Interviewer: The target is a bacterial N-acetyltransferase, with this sequence: MSGAEAPAIHNNDADSRFETTMDQETAFVEYKRTGDTIELTHTIVPPRIEGRGVGTALAEYALHFARTNSLNVIPTCAFIAAHIASHPEHADLVA

The starting minibinder is: GELERLRRRYDRAVRTYRAIRPLLSPGMARVFDILATNARRAYNYLFGGEPDPDYDYYERYNDGYVSPRAFLRAFILAVDAALRAVRAAQ

Structure prediction before any mutation:
């Protein structure tokens, strides 16, 4: 096994969430898409995998997805709203 | 105790947010309004306010990472960072 690996994040379109599985724990960001808008509603990182940068990676993935798909973001999730507040380069995405 | 300390920090953060909001860009003001809304809902849950009927605090907070305390802390920290940024720009 190679050294530490960044989490592999994918879009679970069927359940409307960006997710990754790590040590048999699934972390995810739930979303709702309406037209050209994506609302990022809830971020869950299980305690066993907390502190490994998974939440930040999910936030960056979700924002990149929005940019790539020309979506405006509504970050009702507190974690992602705080992430954007700390990284103003994402401010132009906010609806 | 610790919960009372969090309450006082939140109250201060609300006052700061109101003072600096006019100085924020439109996009950042919207981000902070969302954070403030989430923090207010968490505050009401923790300190005996009326539950928001559009939000299931109990079930989602039992998942462990999106706790009422986490909403308050996120708002407090974001407001503190924004205040420092506004002061540095002056």
């Amino acid at each position: 096994m190679s050294g530490a690996e960044a989490p592999a994040i994918h879009n679970n379109d069927a359940d409307s969430r960006f997710e990754t599985t790590m040590d048999q724990e699934t972390a995810f960001v739930e979303y709702k898409r309406t037209g050209d808008t994506i609302e990022l509603t809830h971020t869950i990182v299980p305690p066993r995998i907390e502190g490994r940068g998974v939440g930040t990676a999910l936030a960056e993935y979700a924002l990149h997805f929005a940019r790539t798909n020309s979506l405006n973001v509504i970050p009702t999730c507190a974690f992602i709203a705080a992430h954007i507040a700390s990284h103003p380069e994402h401010a132009d995405l906010v609806a | 105790g610790e919960l009372e300390r969090l309450r006082r920090r939140y109250d201060r953060a609300v006052r700061t947010y109101r003072a600096i909001r006019p100085l924020l860009s439109p996009g950042m003001a919207r981000v902070f309004d969302i954070l403030a809304t989430n923090a207010r809902r968490a505050y009401n849950y923790l300190f005996g306010g009326e539950p928001d009927p559009d939000y299931d605090y109990y079930e989602r907070y039992n998942d462990g990472y999106v706790s009422p305390r986490a909403f308050l802390r996120a708002f407090i920290l974001a407001v503190d960072a924004a205040l420092r940024a506004v002061r540095a720009a002056q």

Every complex here is a computed model, and every outcome a prediction rather than a measurement.

With V31L in the binder, is binding tightened or loosened?

Designer: Loosened, by the look of the prediction. The binder's Val31, on helix 2, nestles among the target's Ala81, Ile84, Ala85 and Val94, while the mutant has no reliable modeled placement. Leucine is also hydrophobic but reaches farther, so I infer that space here is tight. The starting design remains the template, the best so far and the base for new swaps.

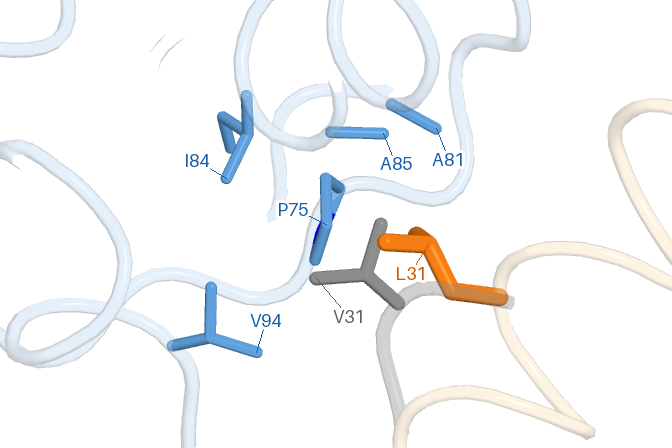
V31L beside target Ala81, Ile84, Ala85 and Val94, with the old side chain gray, the new one orange and target residues blue. The close-ups each come from a single predicted structure, whose polar contacts are dashed; the description keeps to bonds found in a majority of the models.

Interviewer: Should I expect G27Q with R60E to leave binding intact, or change it?

Designer: Change it, for the better, as modeled. On helix 2, Gly27 only grazes target Val94, whereas Gln27 has a side chain to rest against target Ala91. On helix 3, Arg60 lies against target His42, and Glu60 instead brushes target Ala78. Binder Arg30 stops packing against target Ala95. Either swap could be responsible, and both enter the template.

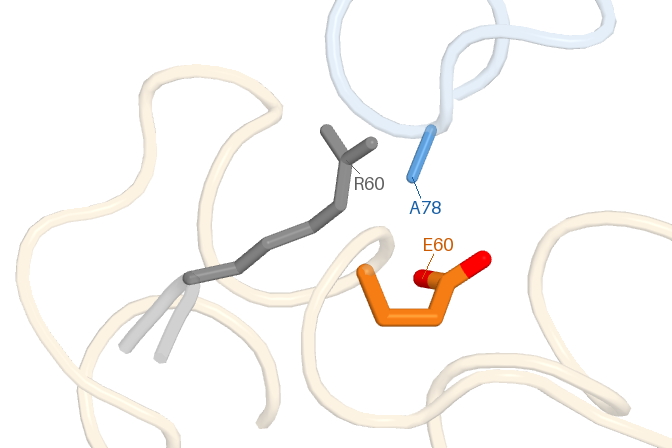
R60E near target Ala78, with the old binder laid onto the new pose.

Interviewer: Is binding better after F32G and Y65I, or not?

Designer: No, it's predicted to be worse, so the template stays. Binder Phe32 covers target Ala85, and glycine gives that up. Loop position 65 has no lasting contact before or after. The binder also shifts, and its Val31 loses target Ile84. Glycine may weaken helix 2 as well as removing a contact, but I can't separate the swaps.

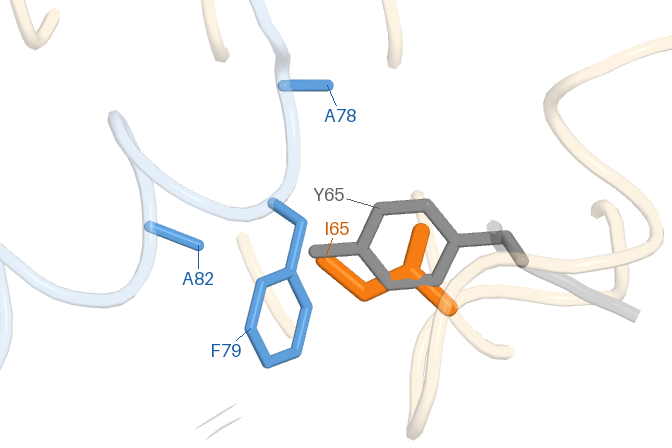
Y65I with target Ala78, Phe79 and Ala82.

Interviewer: Quick sanity check on D63S: gain, loss, or wash?

Designer: A predicted wash. Asp63, in the binder's loop, hydrogen-bonds to target His42, and serine makes no consistent contact. That bond apparently adds little, perhaps because water can satisfy the same polar groups. The template keeps Asp63.

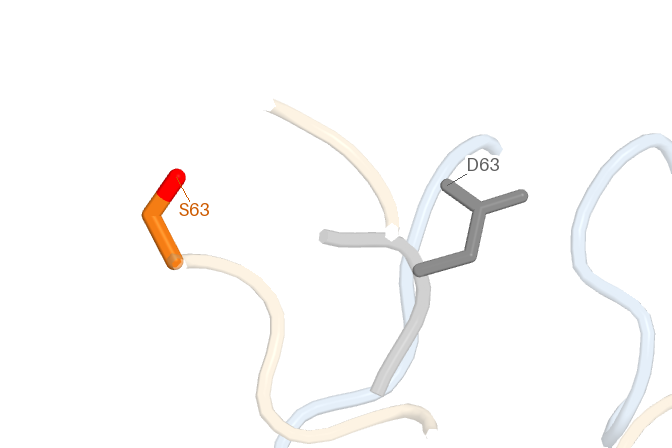
D63S, with the old binder laid onto the new pose and no target residue near enough to draw.

Interviewer: Tell me what D63Y plus A74F does to affinity.

Designer: It raises the predicted affinity, and both swaps are kept. On helix 4, Ala74 has no stable contact, but Phe74 reaches target Ala82. Tyr63 trades the bond to target His42 for a light touch on target Ile44, and binder Arg30 again lies against target Ala95. The new hydrophobic contact from Phe74 is a plausible cause, though this pair doesn't isolate it.

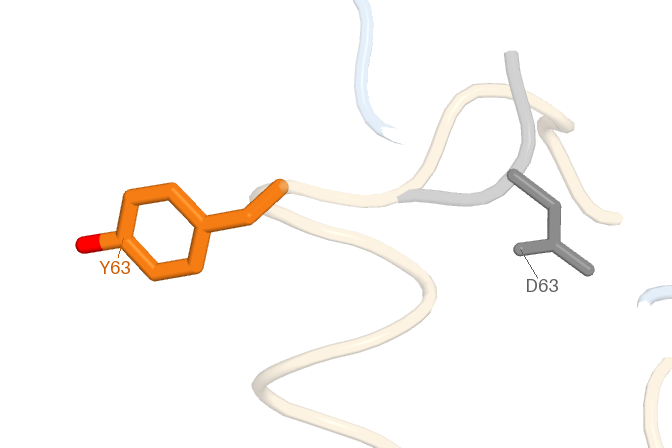
D63Y, with the old binder overlaid on the new pose and no target residue within drawing range.

Interviewer: Does N38L tighten binding or loosen it?

Designer: Seemingly neither, in the models. Asn38 on helix 2 contacts target Ala78, and leucine adds target Thr76. The pose moves, bringing binder Val31 to target Ala91 and binder Leu35 to target Ala85. However, binder Arg30 loses its bond and packing with target Ala95, and binder Phe32 leaves target Ala85. The gains and losses may cancel, and the template is unchanged.

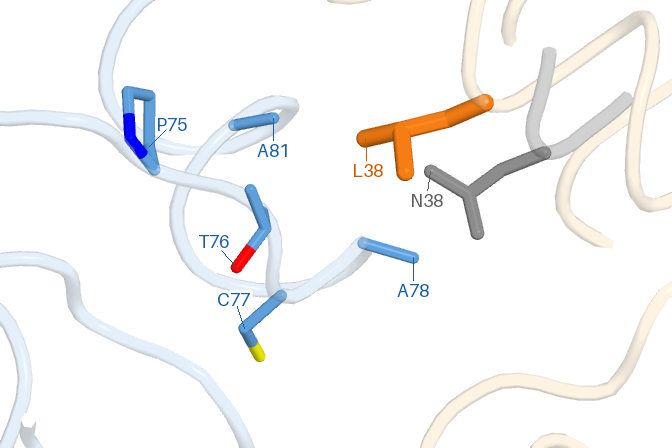
N38L with target Pro75, Thr76, Cys77, Ala78 and Ala81.

Interviewer: Would V31N with E60D leave binding intact, or change it?

Designer: Change it, and much for the worse, by prediction. In the template, Val31 meets target Ala81, Ala85 and Val94, and Glu60 hydrogen-bonds to target His42. The mutant has no dependable pose and is dropped. I suspect the cost of burying a polar amide in a hydrophobic patch, although the shorter acid at 60 could contribute.

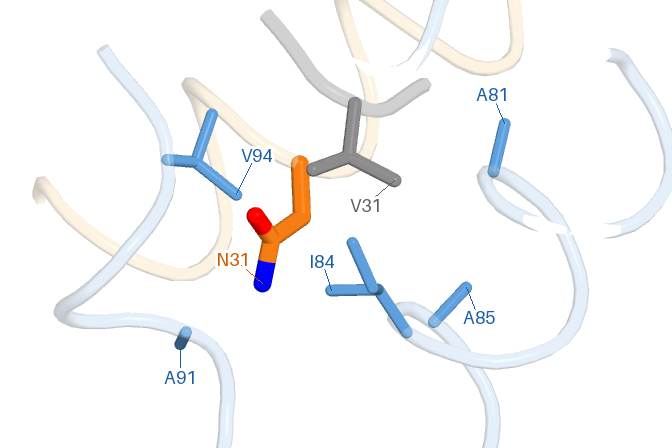
V31N among target Ala81, Ile84, Ala85, Ala91 and Val94.

Interviewer: Is binding any better after I34E?

Designer: No, it's computed to be worse. Ile34 on helix 2 spans target Pro75 and Thr76, while glutamate keeps only Thr76. Binder Asn38 also loses target Ala78, and binder Tyr65 loses target Val45. A proline ring probably suits a branched hydrocarbon better than a charged group. Ile34 stays.

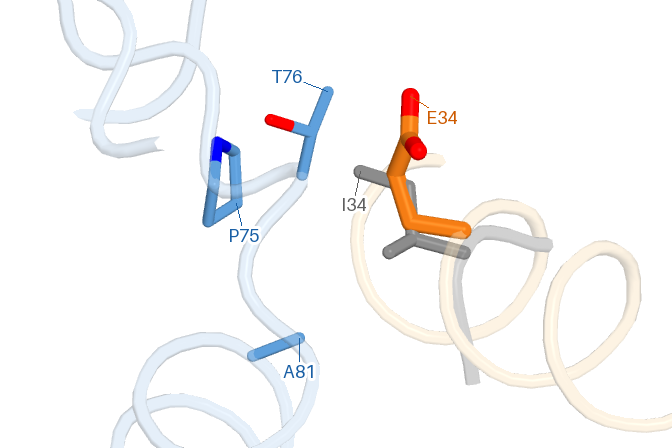
I34E beside target Pro75, Thr76 and Ala81.

Interviewer: L35F together with V66E: gain, loss, or wash?

Designer: A large predicted loss, so neither is kept. Leu35 on helix 2 sits against target Ala81 and Ala82, and the binder's loop residue Val66 against target Phe79. The mutant can't be placed with confidence. A rigid ring may crowd the target helix, a charge may be unwelcome beside Phe79, or both.

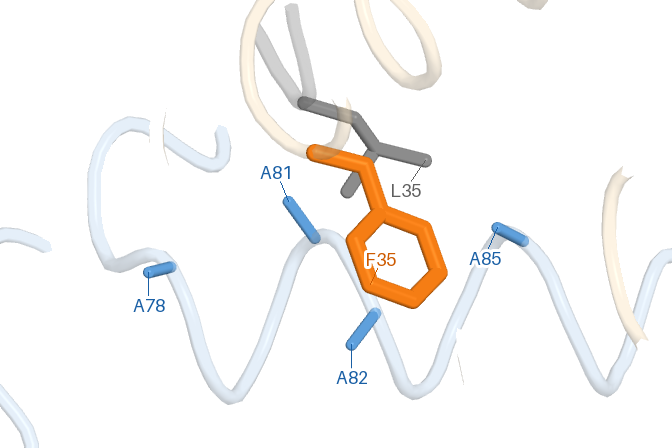
L35F with target Ala78, Ala81, Ala82 and Ala85.

Interviewer: What do Q27N and F74N do to affinity?

Designer: They lower the predicted affinity sharply, and the template stands. Binder Gln27's packing against target Ala91 becomes a hydrogen bond from Asn27 to that residue's backbone. Binder Asn74 still meets target Ala82, as Phe74 does, and binder Met28 gains target Ile84. Those contacts don't explain the drop. Possibly a small amide buries much less hydrophobic surface than the ring.

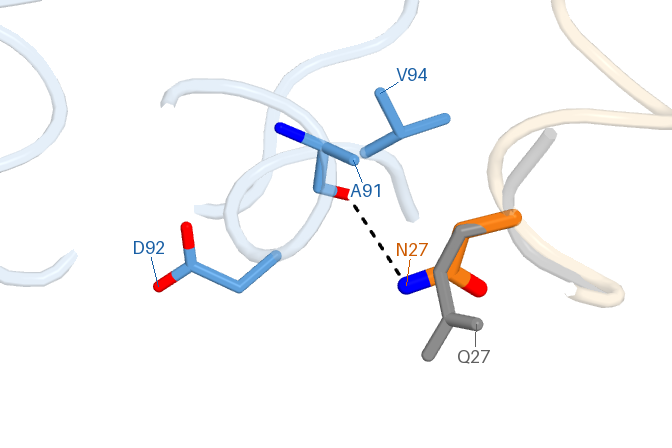
Q27N near target Ala91, Asp92 and Val94.

Interviewer: With A85Q in the binder, is binding tightened or loosened?

Designer: Tightened, going by the prediction. The binder's Ala85, on helix 4, has no regular partner, while the longer glutamine just reaches target Pro88. Meanwhile, packing is lost between binder Arg30 and target Ala95, and between binder Asn38 and target Ala78. Extra reach may help, but so light a contact hardly accounts for the gain. Gln85 joins the template.

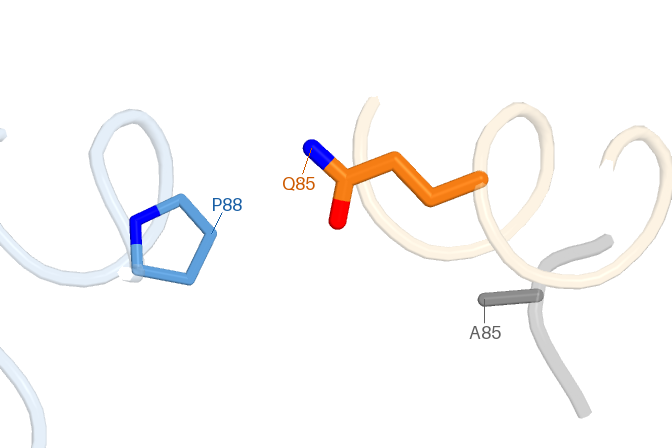
The binder's A85Q beside target Pro88.

Interviewer: Should I expect binding to stay intact with F32R and F74V, or to change?

Designer: Expect a large change for the worse. The template's Phe32 covers target Ala85, and its Phe74 now spreads over target Ala78, Phe79 and Ala82. No convincing pose emerges for the mutant. Arginine brings charge to a nonpolar surface and valine has less reach, so either could hurt. Both phenylalanines stay.

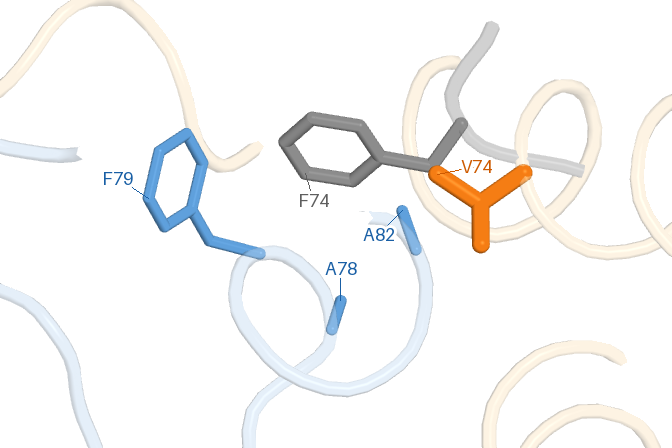
F74V with target Ala78, Phe79 and Ala82.

Interviewer: Is binding better after F71D, or not?

Designer: Better, yes, as modeled, and it becomes the template. Phe71 on helix 4 presses against target Ala78, which aspartate only skims. Yet binder Arg30 regains its packing against target Ala95, and binder Asn38 hydrogen-bonds to the backbone of target Thr76. My inference is that removing the ring lets helix 2 settle more favorably. A hydrophobic contact isn't automatically worth keeping.

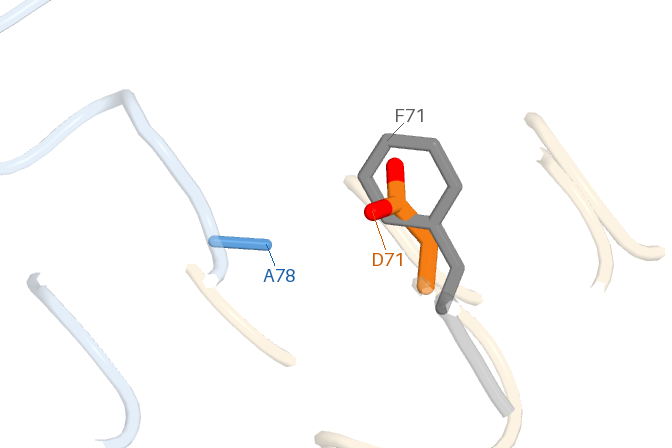
F71D beside target Ala78.

Interviewer: Quick check on F32W: gain, loss, or wash?

Designer: A loss, by prediction. Binder Phe32 rests on target Ala85, whereas tryptophan makes only glancing contact despite its size. The larger ring may not fit in an orientation that packs well. The template keeps Phe32.

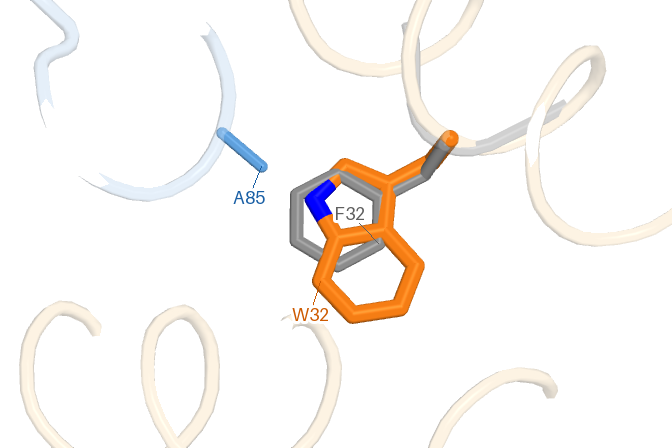
F32W beside target Ala85.

Interviewer: Tell me what E60L with F74R does to affinity.

Designer: It lowers the computed affinity, so neither carries forward. Binder Leu60 still touches target His42 but can't make glutamate's hydrogen bond. Binder Arg74 reaches target Ala78, Phe79 and Ala82 just as Phe74 does, and binder Asn38 gains target Ala78. The cost may be the missing bond or a charge on a nonpolar patch, since having the same neighbors doesn't mean suiting them equally.

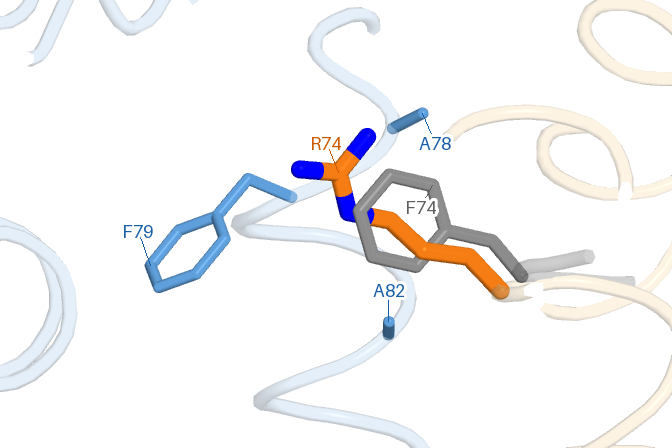
F74R with target Ala78, Phe79 and Ala82.

Interviewer: With R30K, is binding tighter or looser?

Designer: Seemingly neither, as predicted. Arg30 on helix 2 lies against target Ala95 and hydrogen-bonds to its backbone. Lysine does both and adds target Val94. Either long, positive side chain appears able to do this job, and the template retains arginine.

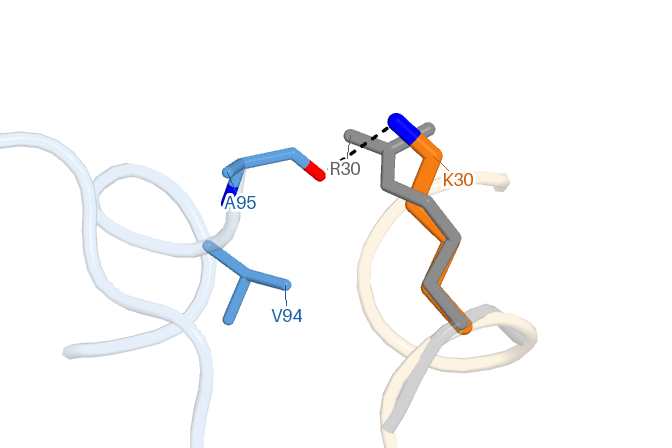
R30K beside target Val94 and Ala95.

Interviewer: Do V31F, Y65L and F74R together leave binding intact, or change it?

Designer: They change it, with a large predicted loss, and are set aside. In the template, Val31 fits against target Ala81, Ala85 and Val94, Tyr65 against target His42 and Ile44, and Phe74 against target Ala78, Phe79 and Ala82. The mutant's placement is too uncertain to read contacts from. Crowding at 31 would agree with the leucine result, but the other swaps may share the blame.

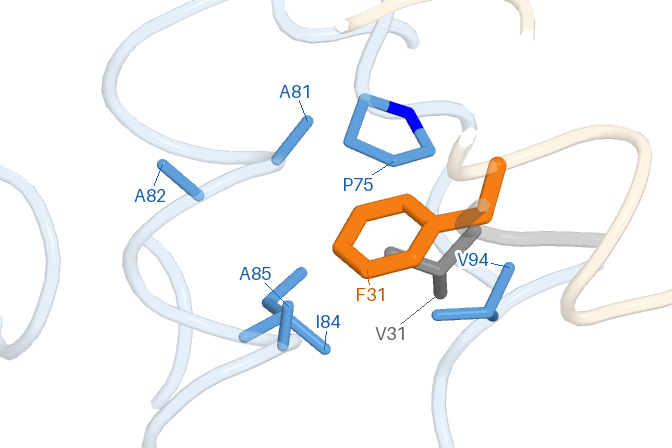
V31F among target Pro75, Ala81, Ala82, Ile84, Ala85 and Val94.

Interviewer: Is binding better after F32L, N38K and D54E, or not?

Designer: Better, yes, in the prediction, and all three are kept. Binder Leu32 touches target Ala85 more lightly than Phe32. Binder Lys38 preserves asparagine's bond to the backbone of target Thr76 and adds packing against target Thr76 and Ala78. On helix 3, Asp54 has no steady partner, but the longer Glu54 hydrogen-bonds to target His42, while binder Glu60 loses its bond there.

In the binder's loop, Tyr63 gains target Ile44 and Pro47, and the Gly64 backbone bonds to target Glu50. Binder Met28 loses target Ala91. The added contacts plausibly outweigh the losses, though no single swap can take the credit.

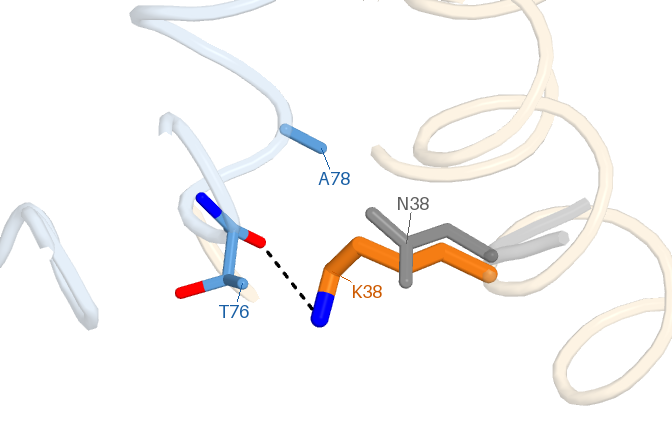
N38K beside target Thr76 and Ala78.

Interviewer: Which design comes out best overall?

Designer: That mutant, which is predicted to bind far better than the start and has a confidently modeled interface. It carries G27Q, F32L, N38K, D54E, R60E, D63Y, F71D, A74F and A85Q.

Its sequence is: GELERLRRRYDRAVRTYRAIRPLLSPQMARVLDILATKARRAYNYLFGGEPDPEYDYYEEYNYGYVSPRADLRFFILAVDAALRQVRAAQ

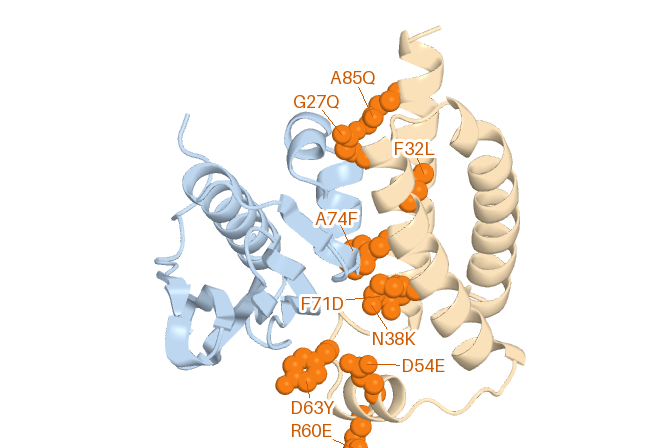
The whole final complex, with the target pale blue, the binder pale orange and side chains that differ from the start as orange spheres.

Interviewer: What does this target want from a binder?

Designer: The predictions favor modestly sized hydrophobic side chains along helix 2: Val31 against target Ala81 and Val94, Ile34 against target Pro75, and Leu35 against target Ala78, Ala81 and Ala82. Binder Met28 extends that face to target Ala85 and Pro88. From helix 4, they favor an aromatic Phe74 over target Ala78, Phe79 and Ala82, although that evidence comes entirely from combined swaps.

Around this core, they favor long polar side chains. Arginine or lysine at binder position 30 bonds to the backbone of target Ala95, binder Lys38 to that of target Thr76, and binder Gln85 to that of target Ala85. Binder Glu54 reaches target His42, and binder Gln27 rests against target Ala91 and Val94. The binder's loop adds Tyr63 and Val66 against target Ile44, with its Tyr65 across a patch that includes target Val45 and Phe79. At binder position 71, aspartate is preferred to phenylalanine.

On the binder, the single swaps argue against leucine at 31, tryptophan at 32 and glutamate at 34. Less directly, the combined swaps suggest avoiding a polar or aromatic residue at 31, glycine or arginine at 32, a ring at 35, a charge at 66, and small or charged replacements for Phe74.